Student: The target is a tail assembly chaperone from Mycobacteriaceae, with this sequence: MAKTAGRFYEIRKQLGDKPYVLTEDISIPPMPLAAREQWRKISAESVTARYLQSVALADGKKPATVDYTSRVERALIGDQYEACKALFADDARAWDIFITELLEFNKVAGTTSESGDADSEGNDDGDATPA

The starting design is an antibody Fv, numbered sequentially along each chain: VH: EVQLVESGGGLIQPGGSLRLSCAASGLTFSDSPMSWVRQAPGKGLEWVSVIPDPDHIHYADSVKGRFTISRDNSKNTLYLQMNSLRAEDTAVYYCARDNYGLDSWGQGTLVTVSS VL: DIQMTQSPSSLSASVGDRVTITCQASQDILYYLNWYQQKPGKAPKLLIYDASRLQTGVPSRFSGSGSGTDFTFTISSLQPEDIATYYCQQGYELPFTFGQGTRLEIK

Co-folded model of the target and the binder:
Amino acid sequence: MAKTAGRFYEIRKQLGDKPYVLTEDISIPPMPLAAREQWRKISAESVTARYLQSVALADGKKPATVDYTSRVERALIGDQYEACKALFADDARAWDIFITELLEFNKVAGTTSESGDADSEGNDDGDATPA
Amino acid sequence: EVQLVESGGGLIQPGGSLRLSCAASGLTFSDSPMSWVRQAPGKGLEWVSVIPDPDHIHYADSVKGRFTISRDNSKNTLYLQMNSLRAEDTAVYYCARDNYGLDSWGQGTLVTVSS
Amino acid sequence: DIQMTQSPSSLSASVGDRVTITCQASQDILYYLNWYQQKPGKAPKLLIYDASRLQTGVPSRFSGSGSGTDFTFTISSLQPEDIATYYCQQGYELPFTFGQGTRLEIK
């Protein structure tokens, strides 16, 4: 076992090292650094593609069809993507809740939760988003 | 945590010019489409301009030819140069970042165009 | 330009009530519809994007639904802090446009 002294190990201990557990058989780890960088890049490309679509429509042209949604979600979920997609196949609302929770789990939500809403009124019920 | 802070608003006579600035932090600014949105006193929101990148700038018809949006990515700053100002340009001007909707807004800066 | 029409223009409700606001687009905008809350003297805040997706950090009492031209925004149980003006906005075709707003007050 490597030595456990230093700030790196203190940070890891604070995080708790728990995956997002979806079912008995499906657990999703926090994104590794490289995956987070890829997720950020694909997400930025997705936003730009939406503007290009908006411009094409304003010009009376057909926009290119590009499925950035699946690319962003694959980067977020990793190896378990197909299993998760199959599990939620019949419930798009549940899928949307899952994606939102996974973003919060990875602390990469599109807006910051800083300021007045950081401690949110509710309880600490991390999984309180089921409808 | 994204923070956007506008500055440069004030009182100006019709025909005058103002330059608004928006200082940004807590985001990868160069990858972010940025917009200006204005709100006349007691009125609703109006999209003014967006700069996703230099090649895809877009303006509302009401400001085309008078307003110029620009950005300096080395300073994380968005600009709006407003020329030939008119009374109907009186509004609070917000800068905003677009990430599946305008998910971050500044506090706004008031521009008043009055004789 | 795509015109966005909200109903009602103003609304009074009691704490605990279910509140519903509708938004109609002048043409099909698929699901590219956002909802914003603006409290007096403050900048708008994004609540719902892509018609039905809740922005991170937004309380679950807020929800959205719809596609095409007809959209609904709902507060399941009104709280005192929900006093605000609410705007819908289409993100489908430039120039992006907002509804005229719905002012929500507590009785």
């Amino acid at each position: 076992m490597a030595k456990t002294a230093g700030r790196f190990y203190e940070i890891r201990k604070q995080l708790g090292d728990k995956p997002y557990v979806l079912t008995e058989d499906i657990s999703i780890p926090p994104m590794p650094l490289a995956a987070r960088e890829q997720w950020r890049k694909i997400s930025a490309e997705s936003v730009t593609a939406r503007y290009l679509q908006s411009v094409a429509l304003a010009d009376g042209k057909k926009p290119a069809t590009v499925d950035y949604t699946s690319r962003v979600e694959r980067a977020l979920i990793g190896d378990q993507y197909e299993a998760c997609k199959a599990l939620f196949a019949d419930d798009a609302r549940a899928w949307d809740i899952f994606i939102t929770e996974l973003l919060e789990f990875n602390k990469v939500a599109g807006t910051t939760s800083e300021s007045g809403d950081a401690d949110s009124e509710g309880n600490d019920d991390g999984d309180a988003t089921p409808a | 945590e994204v923070q956007l802070v506008e500055s440069g608003g004030g009182l100006i006579q019709p025909g005058g010019s103002l330059r608004l600035s928006c200082a940004a932090s807590g985001l990868t600014f160069s990858d972010s489409p940025m917009s200006w949105v204005r709100q006349a006193p007691g009125k609703g929101l109006e999209w003014v301009s967006v700069i996703p990148d230099p090649d895809h700038i877009h303006y509302a018809d009401s400001v085309k030819g008078r307003f110029t949006i620009s950005r300096d990515n080395s300073k994380n700053t968005l600009y709006l140069q407003m020329n030939s100002l008119r009374a109907e340009d009186t509004a609070v001007y917000y800068c905003a970042r677009d990430n599946y909707g305008l998910d971050s807004w500044g506090q706004g800066t008031l521009v008043t165009v009055s004789s | 330009d795509i015109q966005m029409t909200q109903s009602p223009s103003s609304l009074s409700a009691s704490v605990g009530d279910r509140v519903t606001i509708t938004c109609q687009a002048s043409q099909d905008i698929l699901y590219y519809l956002n909802w914003y809350q603006q409290k007096p003297g403050k900048a708008p805040k994004l609540l719902i994007y892509d018609a039905s997706r809740l922005q991170t950090g937004v309380p679950s009492r807020f929800s959205g639904s719809g596609s095409g031209t007809d959209f609904t925004f709902t507060i399941s149980s009104l709280q005192p802090e929900d006093i605000a003006t609410y705007y819908c906005q289409q993100g489908y075709e430039l120039p992006f446009t907002f509804g005229q707003g719905t002012r929500l007050e507590i009785k």

How does it sit on the target?

Tutor: Every structure and effect here comes from computational prediction rather than measurement. The Fv lies along a target helix, surrounding target Tyr51 with heavy Pro33, Val50, Pro52 and Asp98 and light Phe96. Heavy Tyr100 hydrogen-bonds to target Ser46 and rests against target Val47 and Arg50. Light CDR3 covers target Ser54, Val55, Leu57 and Ala58. Salt bridges join heavy Asp31 to target Arg40, light Asp50 to target Arg50, and light Arg53 to target Glu73 and Asp96.

Student: What does light Y92F do?

Tutor: It is predicted to weaken binding. This CDR3 ring still leans on target Leu57, but the pose shifts and its backbone hydrogen bond to target Ser54 disappears. A new hydrogen bond from light Ser52 to target Asp96 apparently does not compensate. The starting design remains the parent sequence, on which variants are built.

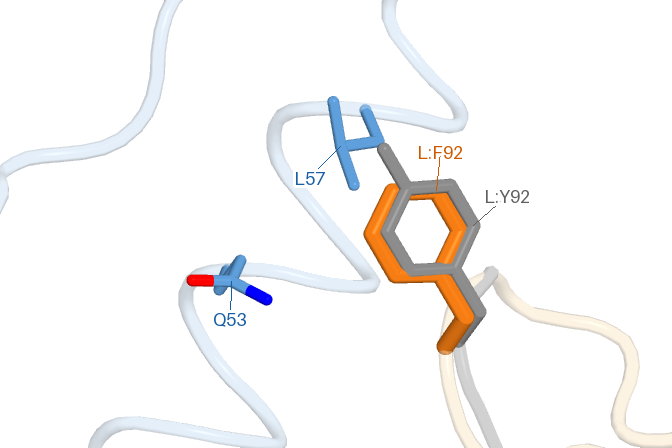
Light Y92F beside target Gln53 and Leu57, with the old side chain gray, the new one orange and target residues blue. Throughout, dashed lines are the polar contacts of just the one model drawn; the text goes by what most predictions agree on, which may be fewer bonds.

Student: What about heavy R97Y and D103Y with light T56I and F96Y?

Tutor: That variant is predicted to bind far worse. In the parent sequence, heavy Arg97 and Asp103 graze target Gly110, light Thr56 meets target Glu104 and Ala109, and light Phe96 lies against target Tyr51 and Ser54. The variant cannot be placed reliably on the target, so its contacts cannot tell us which change is responsible.

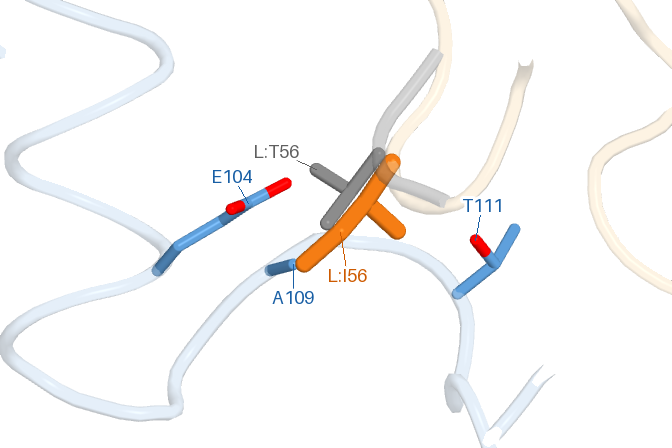
Light T56I, laid onto the earlier design's pose, near target Glu104, Ala109 and Thr111.

Student: And heavy P33L, in CDR1?

Tutor: This change is predicted to strengthen binding. Leucine touches target Val47 and Tyr51 as proline does, and its longer side chain may fit that hydrophobic surface more fully. As the pose adjusts, target Tyr51 gains a backbone hydrogen bond with heavy His56 and contact with light Leu94, while parting from heavy Asp98. Light Tyr32 loses its hydrogen bond to target Gln53. Heavy Leu33 joins the parent sequence.

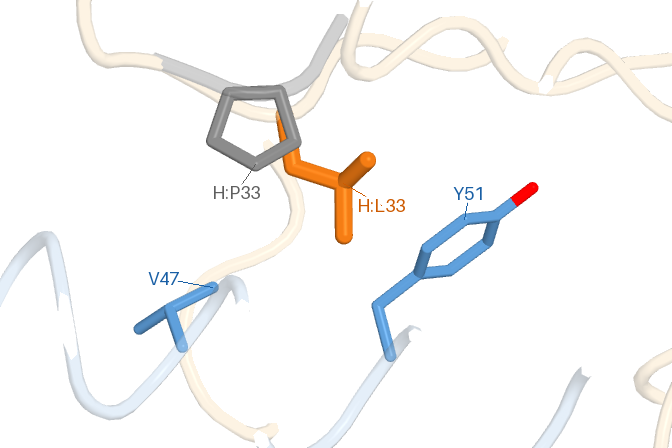
Heavy P33L with target Val47 and Tyr51.

Student: How do heavy D31T, L33I, H56L and Y100R fare together?

Tutor: They are predicted to weaken binding greatly. Heavy Thr31 loses a faint contact with target Ala44, while the other changed residues keep their partners. However, heavy Arg100 puts a positive charge beside target Arg50, where tyrosine offers a neutral ring. Repulsion is a plausible cause, though this variant does not isolate it.

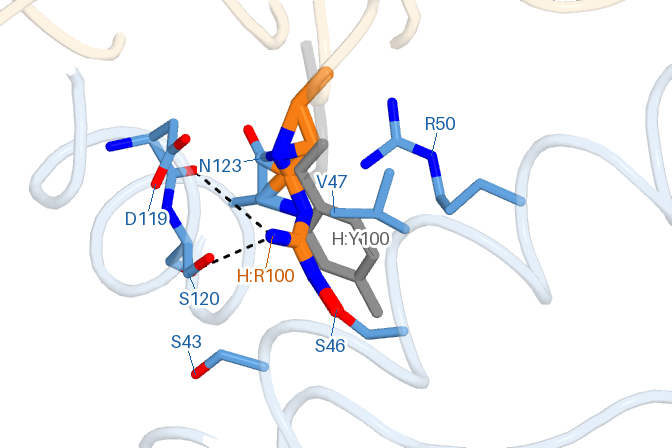
Heavy Y100R with nearby target residues, including Ser46, Val47 and Arg50.

Student: What happens with light Y92N?

Tutor: The variant is predicted to bind worse. Tyrosine rests on target Leu57, whereas the small, polar asparagine only brushes target Ser54 and Leu57. Since phenylalanine also falls short here, both the ring and its hydroxyl may matter.

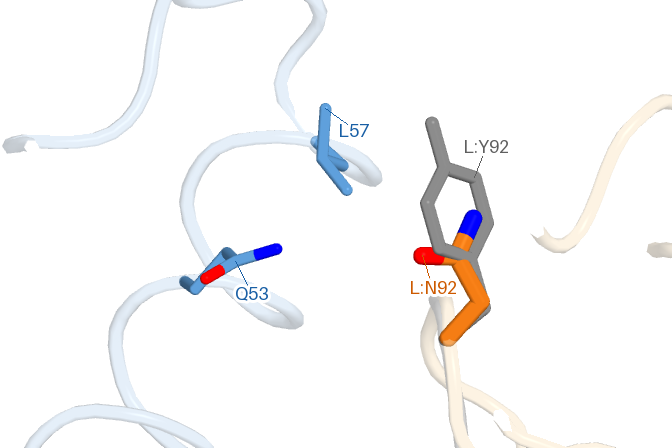
Light Y92N near target Gln53 and Leu57.

Student: Suppose heavy D31P and P52G come with light Y49G and G91E?

Tutor: Together they are predicted to weaken binding. Heavy Pro31 sits more closely against target Ala44, but heavy Gly52 gives up proline's contact with target Tyr51. Light framework position 49 has no lasting target contact either way, and light Glu91 only skims target Arg50 and Ser54. Lost packing or the extra flexibility of glycine could contribute, but the effects cannot be separated.

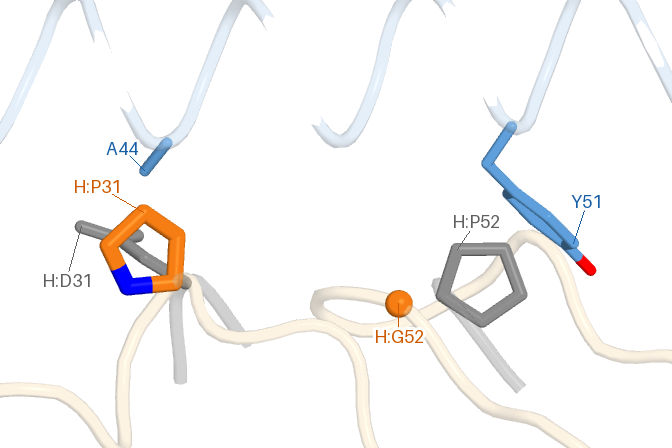
Heavy D31P and P52G with target Ala44 and Tyr51.

Student: What is the effect of heavy N99D, in CDR3?

Tutor: Binding is predicted to weaken. The change adds a negative charge and the pose moves, but both side chains merely graze target Val47, so the contacts leave the result unexplained.

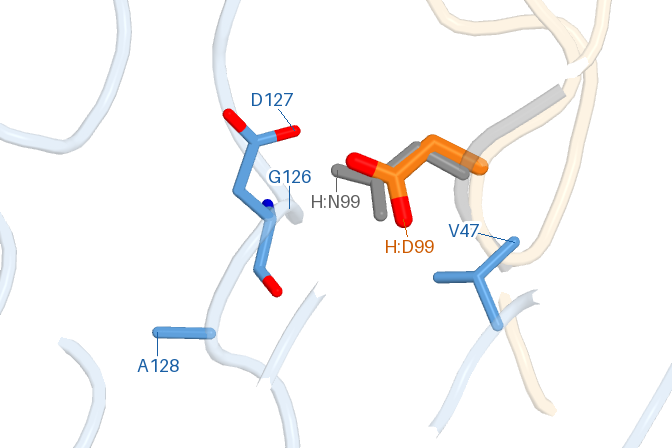
Heavy N99D with target Val47, Gly126, Asp127 and Ala128.

Student: And light D50H, in CDR2?

Tutor: It is predicted to bind worse than the parent sequence. Aspartate forms a salt bridge with target Arg50, while the largely neutral histidine finds no stable partner. Light Tyr92 gains a backbone hydrogen bond to that arginine, but light Phe96 comes away from target Tyr51. The lost charge pair is the likeliest cause.

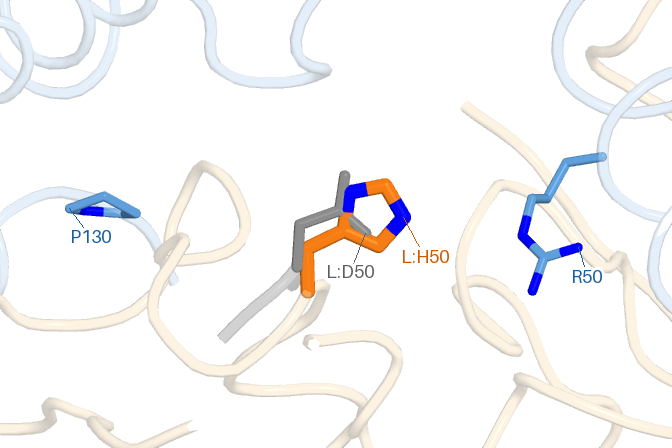
Light D50H with target Arg50 and Pro130.

Student: How does light S52G, in the same loop, compare?

Tutor: Predicted binding is about the same. Neither serine nor glycine holds a consistent target contact here, so removing the side chain seems to cost little. The parent sequence keeps serine.

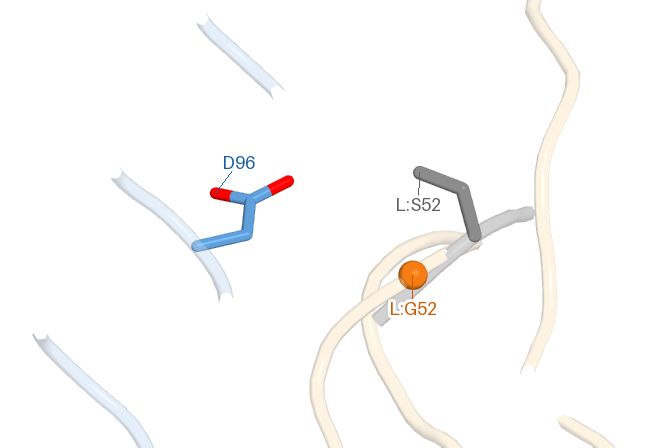
Light S52G near target Asp96.

Student: What about light S52R?

Tutor: This variant is predicted to bind better. Arginine forms a salt bridge with target Asp96, and its length and positive charge probably supply what serine and glycine cannot. Light Arg52 is carried forward alongside heavy Leu33.

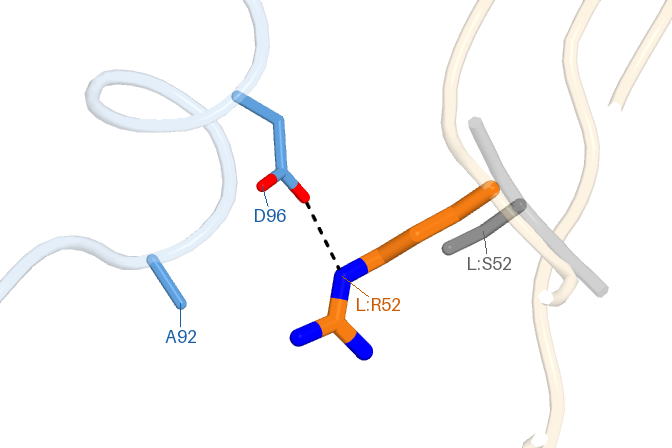
Light S52R with target Ala92 and Asp96.

Student: What comes of heavy N99S with light I29V, R53K and E93R?

Tutor: The combination is predicted to strengthen binding, although the contacts do not clearly show why. Heavy Ser99 still only brushes target Val47, and light position 29 stays off the interface. Light Lys53 gives up arginine's salt bridges to target Glu73 and Asp96. Light Arg93 keeps contact with target Leu57 but not Ala58, and light Tyr92 gains packing against target Gln53. No single change can take the credit, and all four enter the parent sequence.

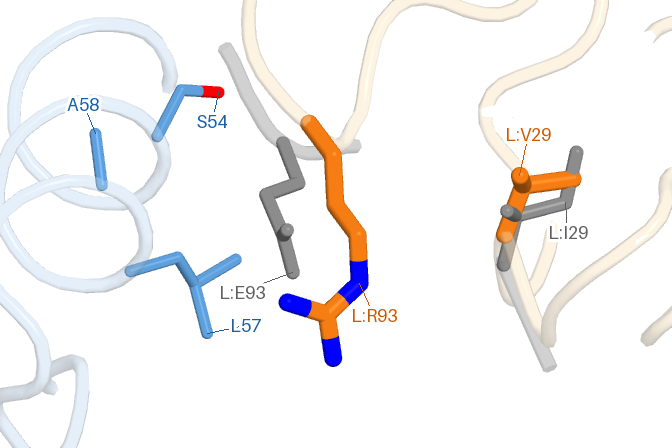
Light E93R and I29V, shown with target Ser54, Leu57 and Ala58.

Student: What does light R93Y do from there?

Tutor: It leaves predicted binding essentially unchanged. Tyrosine lies against target Leu57 as arginine does, suggesting that this position does not require a positive charge. Light Thr56 loses a hydrogen bond to the backbone of target Gly110. The change is not kept.

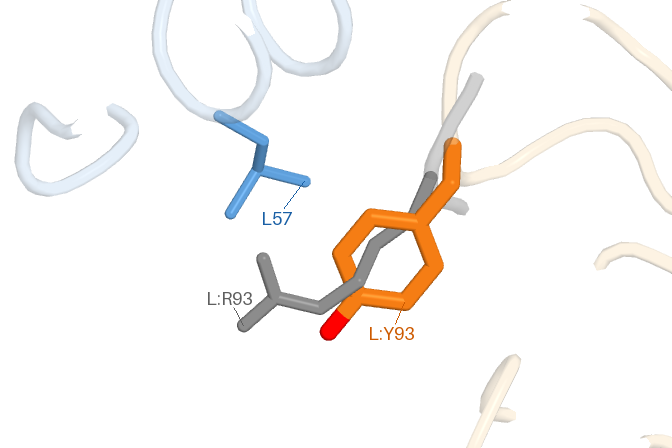
Light R93Y beside target Leu57.

Student: And heavy S104D?

Tutor: The variant is predicted to bind about as well as the parent sequence, which stays as it is. Serine, at the end of CDR3, scarcely reaches target Thr111 and Thr112, and aspartate has no regular contact, so there is probably little to lose. The bond from light Thr56 to target Gly110 again disappears.

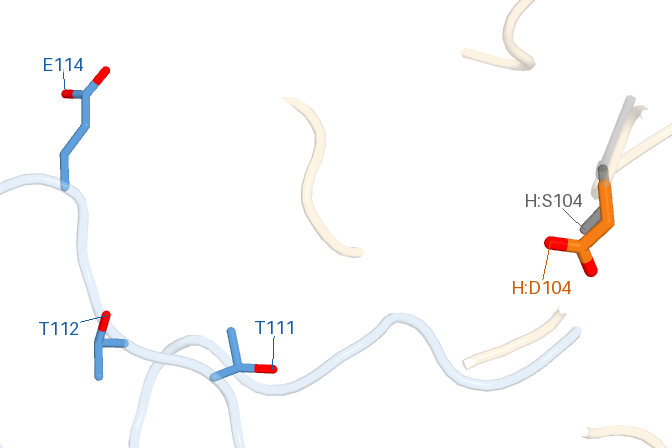
Heavy S104D near target Thr111, Thr112 and Glu114.

Student: How about heavy L33I, Y100F and S104D with light R93N?

Tutor: This set is predicted to weaken binding. Heavy Phe100 keeps the ring's packing but lacks the hydroxyl that bonds to target Ser46. Heavy Ile33 and light Asn93 retain their partners, and heavy Asp104 again sits clear of the target. Elsewhere, light Tyr32 and Tyr92 let go of target Gln53 and light Thr56 loses its bond to target Gly110, while heavy His58 gains contacts with target Tyr51 and Val55. The lost hydrogen bonds may matter, but the blame cannot be fixed on one change.

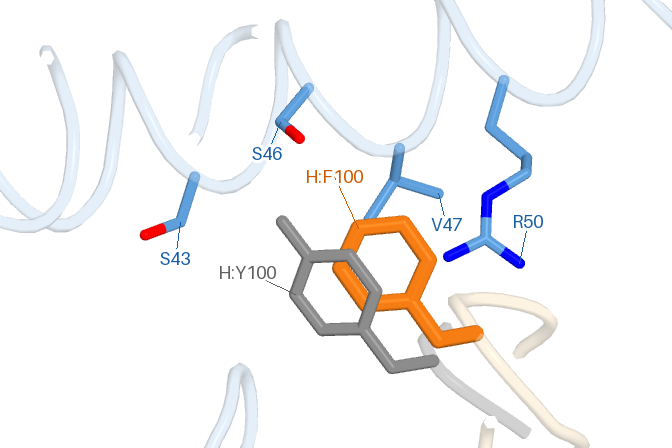
Heavy Y100F with target Ser43, Ser46, Val47 and Arg50.

Student: Which design comes out best overall?

Tutor: The one carrying heavy P33L and N99S with light I29V, S52R, R53K and E93R: VH: EVQLVESGGGLIQPGGSLRLSCAASGLTFSDSLMSWVRQAPGKGLEWVSVIPDPDHIHYADSVKGRFTISRDNSKNTLYLQMNSLRAEDTAVYYCARDSYGLDSWGQGTLVTVSS VL: DIQMTQSPSSLSASVGDRVTITCQASQDVLYYLNWYQQKPGKAPKLLIYDARKLQTGVPSRFSGSGSGTDFTFTISSLQPEDIATYYCQQGYRLPFTFGQGTRLEIK

It is predicted to bind far better than the starting design, with moderate confidence in the modelled interface.

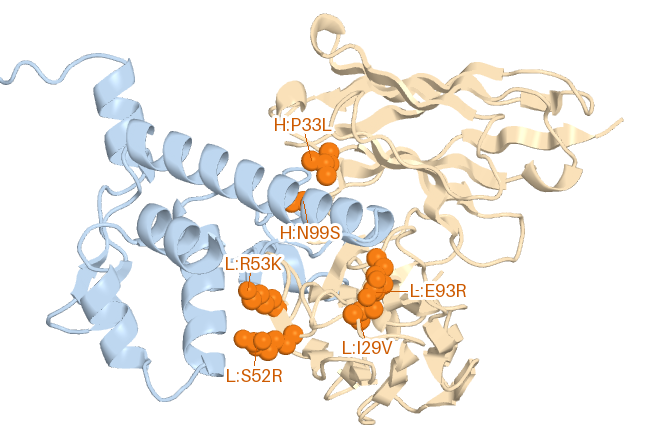
The final complex, with the target pale blue, the binder pale orange and side chains that differ from the start as orange spheres.

Student: So what does this target want from a binder?

Tutor: The predictions favor hydrophobic packing around target Val47 and Tyr51, with complementary charges nearby. Single changes give the clearest support to leucine at heavy 33 on that hydrophobic patch, aspartate at light 50 facing target Arg50, arginine at light 52 reaching target Asp96, and tyrosine at light 92 against target Leu57.

Heavy Pro52 and light Phe96 help enclose target Tyr51, and heavy Tyr100 combines ring packing with a hydrogen bond to target Ser46. These look worth keeping, though the evidence comes from grouped changes. Light 93 and heavy 104 appear more tolerant.

The predictions disfavor removing the acid at light 50, trimming light Tyr92 or placing aspartate at heavy 99. More tentatively, they argue against putting a positive charge beside target Arg50 or stripping side chains from around target Tyr51.